The binder, a nanobody, covered a face of the β-sheet of bacterial small ribosomal subunit protein bS6, together with a neighbouring loop. This surface mixed aliphatic and aromatic side chains with a few charged ones. All structures and outcomes here were computed, and none was checked by experiment.

Target sequence: MLTEYEMVTLFHPRLDEEGVEQVSQWLQDRIASLGGEDITVIPWGRRKLAYPIQKQLEATYIQIDFKLDGSRVAELTRAMRIHEDIMRQLVVRKQDL

Starting nanobody: EVQLQASGGGLVQPGGSLRLSCAASGIRSFAFDMSWYRQAPGKQREVVATIAVAGGPNYQDSVEGRFTISRDMAKNTVYLQMNSLKPEDTAVYFCNAEDMRSDDEDYWGQGTQVTVSS

This is the structural model for those sequences.
């Protein structure tokens, strides 16, 4: 059974537009490989951070909405945590919003 | 339309506690950074605590360990638990919501007065 999720990701500001697109595509491919469906990317743009993250004062924000089996979310977030250009992510079930 | 309604202020003795609430309406997403600001007479408004979209809470050094910000996403309500209050915490406290999906979209609540007097 697939659950609807909204995910916000913060990419390192060193990524230019092409770099952001490449990491975004990598995320989409990873979600799909875990059985994810209905993947939609909503860029928020480069934003100042409320506080420093990895010594950075800004990040590129991308929202990704998708459906995924809840048992596979940890696999997705684990892969993201080790990616050197993804500074932070937050995944929330859409029904909890 | 977005509305923020702050409450919970009052007069308290030093060492006391207060809990501020900021109820939001018109916000249906976790896409907002939520902050408490305060402004003492004759001073500039300053950020006290923030709970960011993609992060844990962050605090001004002078309140860290005494204040706790939290958010109930289902109720669109942000709280500031203020413990061990000091006279220097006396100020009007404001809640703020910043829409991280849109430029220049800040929303401010009405202030609630916190007075700490010996």
């Amino acid at each position: 059974m697939l659950t609807e999720y909204e995910m916000v990701t913060l990419f390192h500001p060193r990524l230019d537009e092409e770099g952001v697109e490449q990491v975004s595509q990598w995320l989409q491919d990873r979600i799909a490989s875990l059985g994810g469906e209905d993947i939609t990317v909503i860029p928020w743009g480069r934003r100042k951070l409320a506080y420093p993250i990895q010594k950075q004062l800004e990040a590129t924000y991308i929202q990704i909405d998708f459906k995924l089996d809840g048992s596979r979310v940890a696999e997705l977030t684990r892969a993201m945590r080790i990616h050197e250009d993804i500074m932070r992510q937050l995944v929330v079930r859409k029904q909890d919003l | 339309e977005v509305q923020l309604q702050a409450s919970g202020g009052g007069l308290v003795q030093p060492g006391g506690s207060l809990r501020l609430s900021c109820a939001a309406s018109g916000i249906r997403s976790f896409a907002f950074d939520m902050s408490w600001y305060r402004q003492a007479p004759g001073k500039q408004r300053e950020v006290v605590a923030t709970i960011a979209v993609a992060g844990g809470p962050n605090y001004q050094d002078s309140v860290e360990g005494r204040f706790t910000i939290s958010r109930d996403m289902a109720k669109n309500t942000v709280y500031l638990q203020m413990n061990s209050l000091k006279p220097e915490d006396t100020a009007v406290y404001f809640c703020n919501a910043e829409d991280m999906r849109s430029d220049d979209e800040d929303y401010w609540g009405q202030g609630t007065q916190v007075t700490v007097s010996s």

Residues are numbered sequentially along each chain, not by an antibody scheme. At the start, the binder's CDR1 laid Phe30 against target Glu6, Val8, Leu90, Val92 and Leu97. CDR2 reached target Val8, Leu10, Trp44 and Tyr51, while CDR3 met Trp44, Arg47 and Tyr61. Each design was compared with its parent, the best sequence up to that point.

## Design 1: positions 29 and 30

Ser29Asn/Phe30Ile was predicted to weaken binding. In the parent, binder Ser29 had no stable contact, whereas Phe30 covered the largely hydrophobic patch around target Val8 and Leu90. The variant could not be placed reliably on the target, so neither substitution could be singled out.

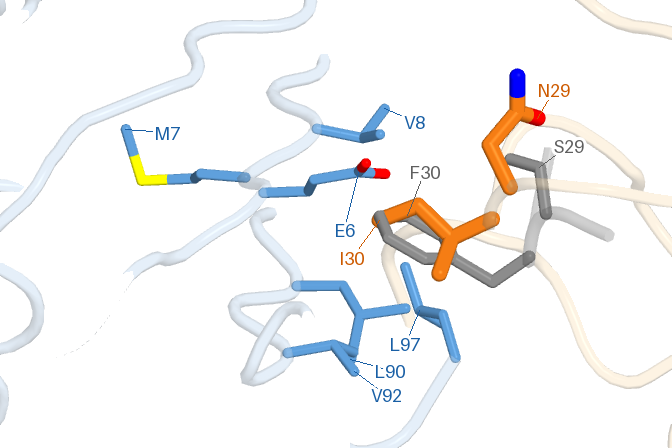
Ser29Asn/Phe30Ile near target Glu6, Val8 and Leu90, with old side chains gray, new ones orange and target residues blue. Throughout, dashed lines are the polar contacts of just the one model drawn; the discussion ignores those that don't recur across predictions.

## Design 2: positions 52, 54 and 100

Ala52Gly/Ala54Gly/Met100Leu ranked worse, and its binding mode was uncertain. The binder's alanines had rested on target Tyr51 and Leu10, and Met100 on target Trp44, Arg47 and Tyr61. Glycines remove packing surface and loosen a loop, while branched leucine may fit poorly where flexible methionine lay.

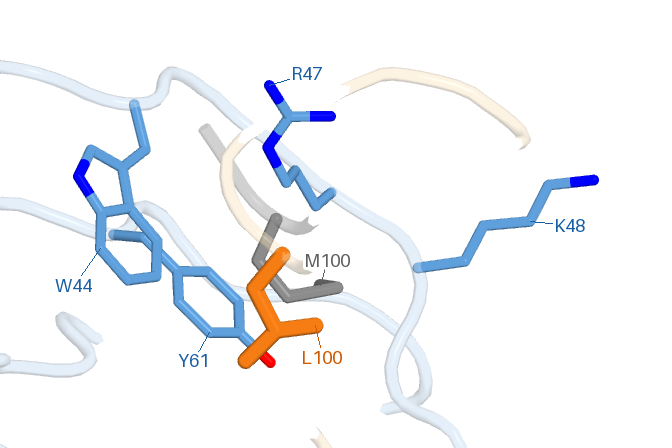
Met100Leu beside target Trp44, Arg47 and Tyr61.

## Design 3: positions 52, 53 and 103

With Ala52Ile/Val53Tyr/Asp103Tyr, predicted affinity was lower. No dependable complex emerged. The substitutions enlarged two CDR2 residues lying against target Tyr51, Val8 and Trp44, possibly crowding them, and removed the charge that paired binder Asp103 with target Arg47.

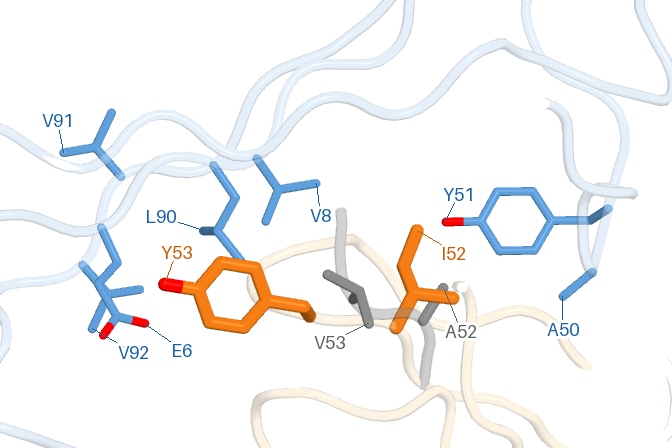
Val53Tyr and Ala52Ile, overlaid on the parent's pose, near target Val8, Ala50 and Tyr51.

## Design 4: positions 30 and 50

Phe30Tyr/Thr50Val was predicted to improve binding and became the parent. Binder Tyr30 kept the packing against target Val8, Leu90 and Leu97, lost Val92, and hydrogen-bonded to Glu6. A ring with a hydroxyl plausibly suited this hydrophobic patch with an acidic rim. Binder Val50, like threonine before it, only grazed target Ala50, and binder Ser102 gained a backbone hydrogen bond to target Arg47. Neither substitution was tested alone.

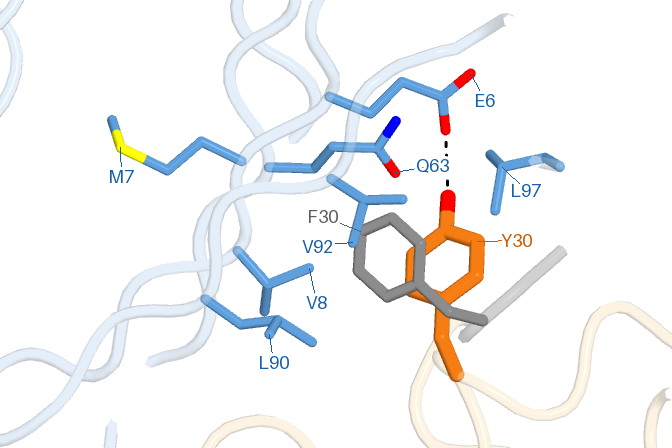
Phe30Tyr among target Glu6, Val8, Leu90 and Leu97.

## Design 5: positions 30 and 52

Tyr30Phe/Ala52Ser ranked far worse, with no trustworthy placement. It removed the hydroxyl that bonded to target Glu6 and put a polar group where binder Ala52 had met target Tyr51. Phenylalanine had been compatible with the starting complex, so the serine may have shared the blame.

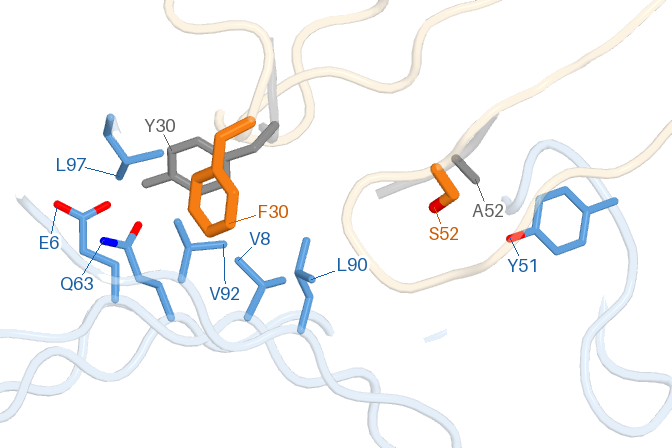
Tyr30Phe and Ala52Ser with target Glu6, Val8 and Tyr51.

## Design 6: positions 54, 56 and 58

Ala54Ile/Gly56Phe/Asn58Leu was predicted to be very harmful. Binder Ala54 had been lying against target Gln89 and Leu90, while the Gly56 backbone and Asn58 held target Tyr51. The variant's position was unresolved; added bulk may have distorted CDR2, since glycine permits backbone shapes that other residues resist.

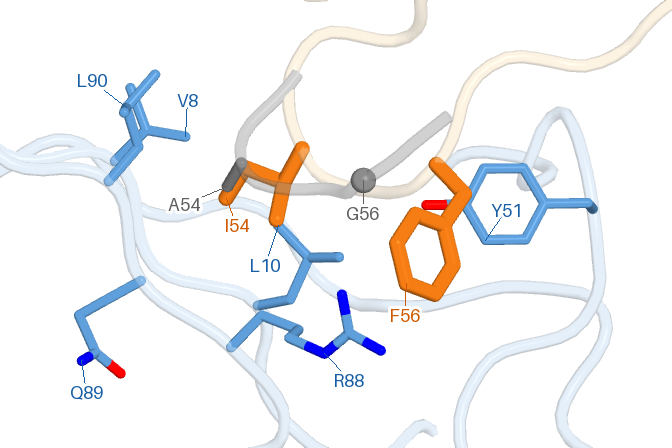
Ala54Ile and Gly56Phe near target Tyr51, Gln89 and Leu90.

## Design 7: positions 54, 100 and 103

Predicted affinity was much lower for Ala54Tyr/Met100Leu/Asp103Trp, which had no well-defined pose. Binder Asp103 had only brushed target Arg47 in this parent. Likelier causes were a large ring beside target Gln89 and Leu90, or the loss of methionine's fit against target Trp44 and Tyr61.

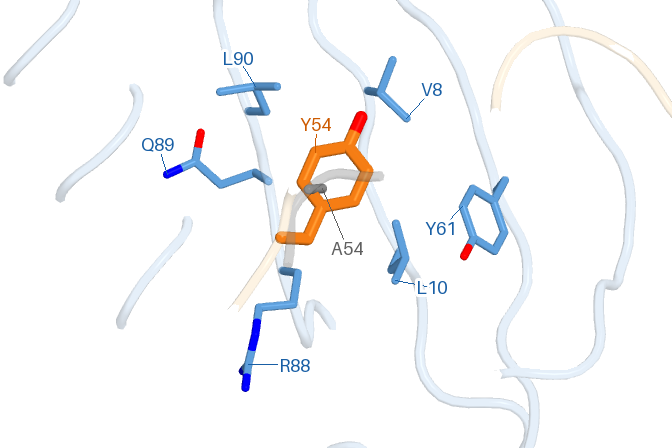
Ala54Tyr near target Leu10, Gln89 and Leu90.

## Design 8: positions 54, 58 and 102

Ala54Leu/Asn58Ile/Ser102Asp was predicted to impair binding severely. All three binder positions had made contacts, with target Gln89 and Leu90, Tyr51, and Arg47 respectively. An aspartate near an arginine might seem attractive, but this combination gave no reliable complex in which to check for a salt bridge.

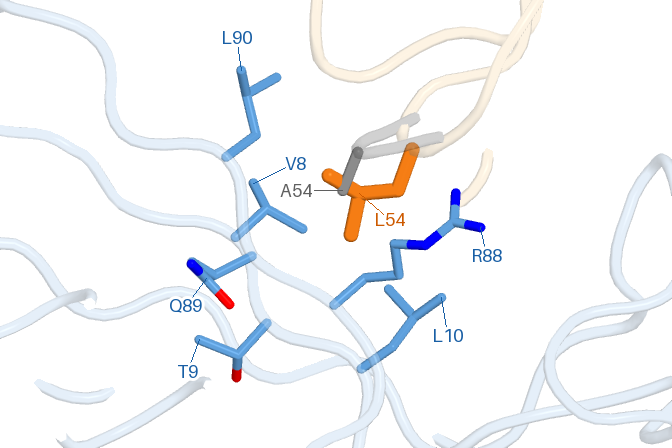
Ala54Leu beside target Val8, Gln89 and Leu90.

## Design 9: positions 30, 56 and 100

Tyr30His/Gly56Asp/Met100Phe ranked much worse and left the binding mode unclear. Each binder loop changed at a contact: histidine offered less hydrophobic surface to target Val8 and Leu90, aspartate replaced the glycine bonded to target Tyr51, and a rigid ring replaced methionine beside target Trp44. Any of these could have mattered.

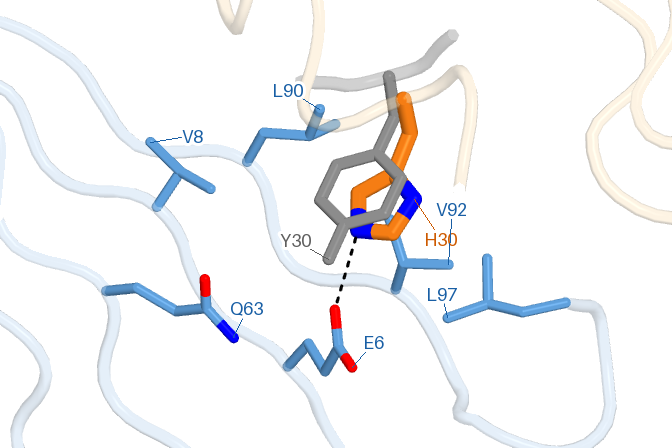
Tyr30His facing target Glu6, Val8 and Leu90.

## Design 10: position 55

Gly55Ile was predicted to strengthen binding greatly and was carried forward. Binder Gly55 had merely skimmed target Tyr51 and Arg88. Isoleucine packed against both and against target Ile53, and its backbone hydrogen-bonded to Tyr51. Binder Val50 also settled onto target Ala50, although binder Ala52 eased away from Tyr51. This lone substitution earned the credit, probably by filling a vacant hydrophobic space.

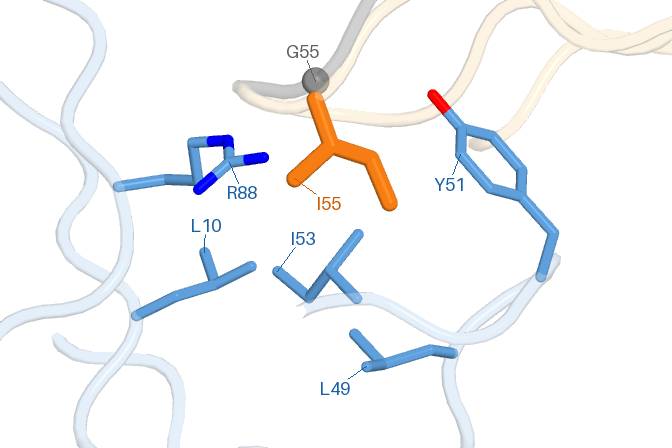
Gly55Ile among target Tyr51, Ile53 and Arg88.

## Design 11: positions 54, 57 and 103

Ala54Trp/Pro57Ile/Asp103Arg ranked far below the new parent, without a convincing pose. All three binder residues had made only light contacts, but light contact need not mean spare room. Tryptophan may have crowded the sheet near target Leu10, losing proline may have relaxed CDR2, and arginine brought like charge toward target Arg47.

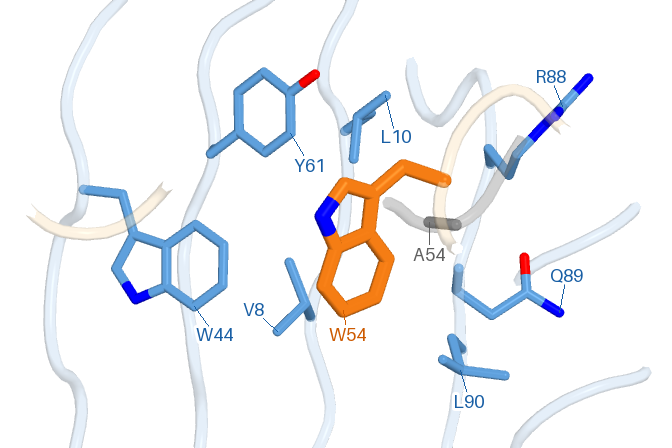
Ala54Trp near target Val8, Leu10 and Leu90.

## Design 12: positions 28 and 30

Arg28Ser/Tyr30Ile was predicted to weaken binding sharply. In the parent, binder Arg28 formed a salt bridge with target Glu6, which Ser28 scarcely reached. Binder Ile30 packed on target Glu6, Val8, Leu90 and Val92 but could not replace tyrosine's hydrogen bond. Contacts also shifted in CDR2, yet losing both polar partners of Glu6 seemed the likeliest cost.

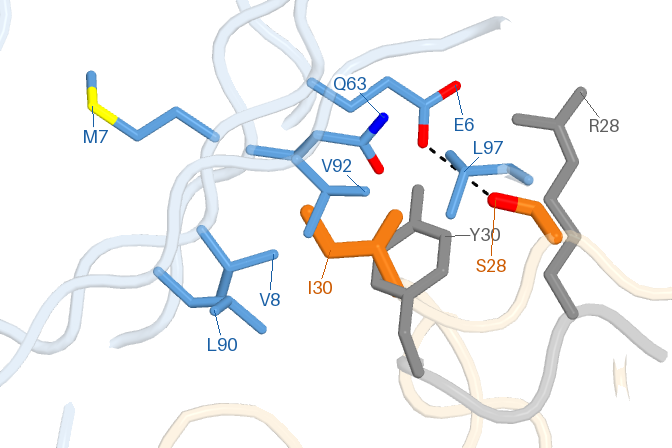
Tyr30Ile and Arg28Ser around target Glu6, Val8 and Leu97.

## Design 13: positions 50, 52 and 100

For Val50Asn/Ala52Leu/Met100Trp, predicted affinity fell steeply and no clear complex formed. Asparagine made a binder contact with target Ala50 and Tyr51 polar, and leucine added bulk beside it. Tryptophan may also have been too large for methionine's place against target Trp44, Arg47 and Tyr61.

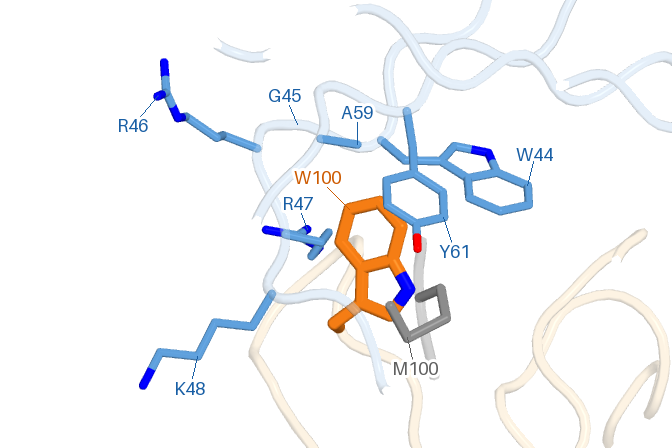
Met100Trp, overlaid on the parent's pose, beside target Trp44, Arg47 and Tyr61.

## Design 14: positions 58, 103 and 104

Asn58Tyr/Asp103Tyr/Asp104Gly was predicted to be highly harmful. Binder Tyr58 added target Pro52 to the existing Tyr51 contact, binder Tyr103 lay against target Trp44 and Arg47, and position 104 remained free. However, binder Ile55 lost its hydrogen bond to target Tyr51, Val50 left target Ala50, and Met100 left target Tyr61. The new contacts apparently came at the expense of more useful ones.

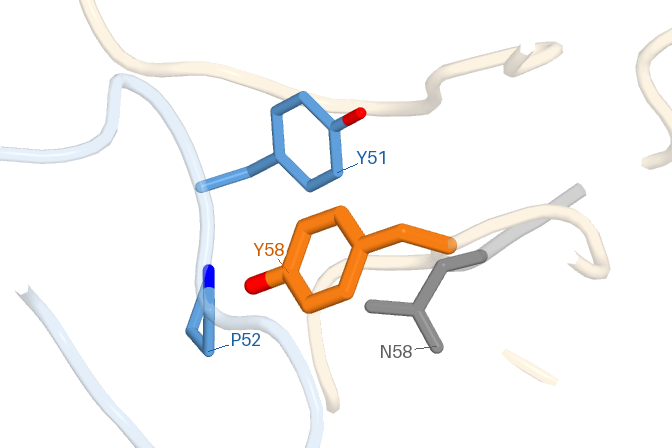
Asn58Tyr beside target Tyr51 and Pro52, with the parent overlaid on the variant's pose.

## Design 15: positions 28, 53 and 55

Arg28Lys/Val53Tyr/Ile55Val ranked far worse and could not be positioned with confidence. Lysine kept the charge facing target Glu6, and valine only shortened the side chain against target Tyr51 and Ile53. The most drastic change was tyrosine at binder position 53, against target Val8, Trp44 and Tyr61, though its effect was not isolated.

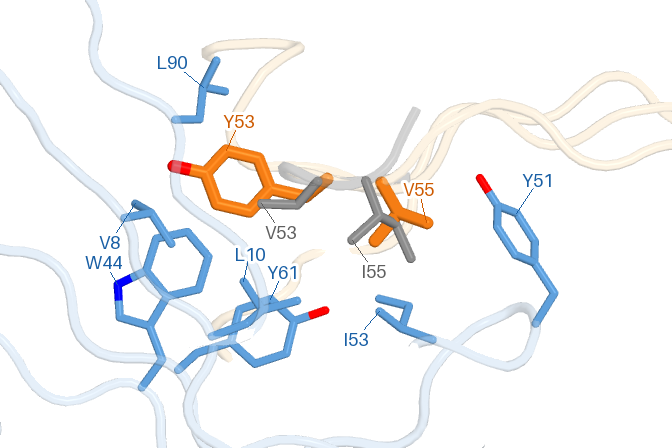
Ile55Val and Val53Tyr near target Val8, Trp44, Tyr51 and Ile53.

## Design 16: positions 28, 56 and 57

Arg28Ser/Gly56Leu/Pro57His was predicted to impair binding badly, and its pose was indeterminate. It removed the salt bridge to target Glu6 and replaced the binder's glycine–proline pair beside target Tyr51. That pair may have shaped the turn presenting the Gly56 backbone for hydrogen bonding.

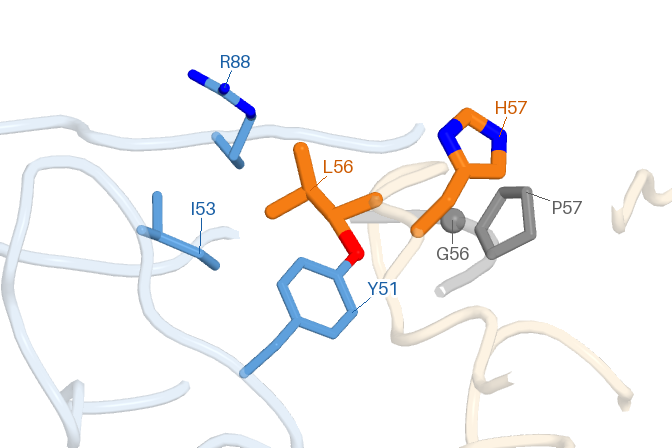
Gly56Leu and Pro57His near target Tyr51, Ile53 and Arg88.

## Design 17: positions 28, 30 and 50

Arg28Tyr/Tyr30Leu/Val50Thr ranked better and became the parent. Binder Tyr28 traded the salt bridge for hydrogen bonds to target Glu6 and Gln63, and packed on Leu97. Binder Leu30 gave up tyrosine's hydrogen bond but covered target Glu6, Val8, Leu90 and Val92. Unlike in design 12, position 28 still supplied a polar partner for Glu6, which may have made an aliphatic residue acceptable at 30.

The restored binder Thr50 hardly touched target Ala50. Elsewhere, binder Met73 reached target Leu97 and Ala52 regained target Tyr51, while Val53 lost target Tyr61. Binder Ile55 gained target Leu10 but lost Arg88 and its hydrogen bond to Tyr51.

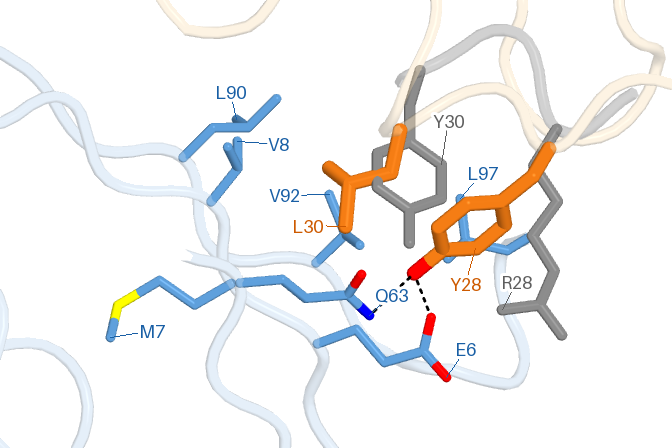
Tyr30Leu and Arg28Tyr with target Glu6, Val8, Gln63 and Leu97.

## Design 18: position 54

Ala54Asp alone made predicted affinity much lower, leaving no credible pose. Binder Ala54 had rested on target Gln89, near hydrophobic Leu10 and Leu90. Burying a carboxylate there was probably costly. Every other replacement here, smaller or larger, had also appeared in a losing design, suggesting a close fit for alanine.

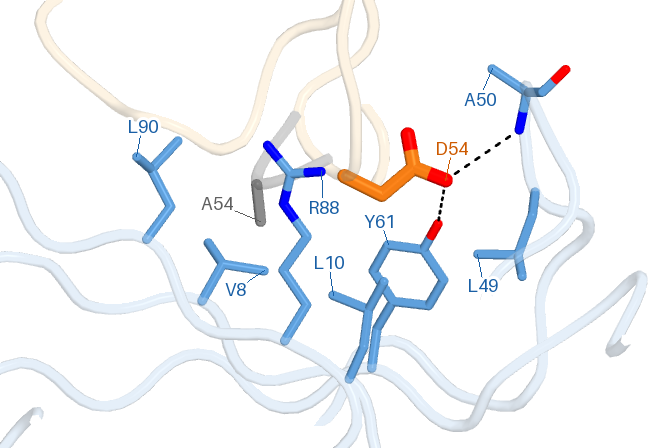
Ala54Asp near target Leu10, Arg88 and Leu90.

## The resulting nanobody

Design 17 was the best overall, ranking far above the start with a confidently modelled interface. With position 50 back at threonine, its net substitutions were Arg28Tyr/Phe30Leu/Gly55Ile.

Final sequence: EVQLQASGGGLVQPGGSLRLSCAASGIYSLAFDMSWYRQAPGKQREVVATIAVAIGPNYQDSVEGRFTISRDMAKNTVYLQMNSLKPEDTAVYFCNAEDMRSDDEDYWGQGTQVTVSS

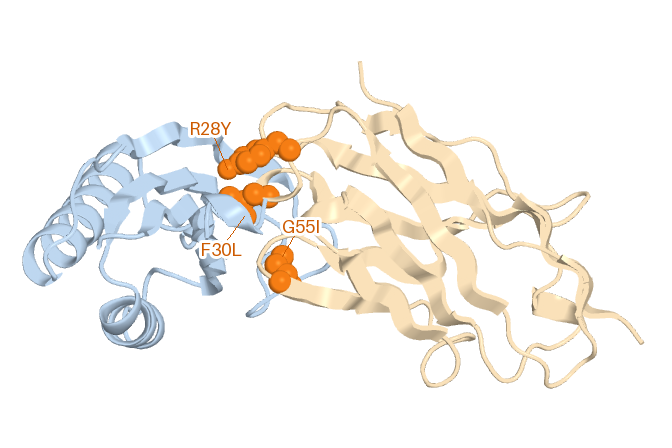
The final complex, with the target pale blue, the binder pale orange and side chains differing from the start as orange spheres.

The predictions favored a hydrophobic side chain at binder position 30, over target Val8 and Leu90, together with a hydrogen-bond donor for target Glu6. Tyr30 could do both jobs, but the best design divided them between Leu30 and Tyr28. The clearest single gain was isoleucine at binder position 55, against target Tyr51 and Ile53.

The favored designs kept binder Ala52, Val53 and Ala54 small and nonpolar, with Gly56 and Asn58 holding target Tyr51. They also retained flexible Met100 against target Trp44, Arg47 and Tyr61, and Asp103 near Arg47. The predictions argued most directly against aspartate at binder position 54. More tentatively, since these changes came in combinations, they disfavored bulk at binder positions 52 to 54, replacing Gly56 or Met100, and leaving target Glu6 without a polar partner.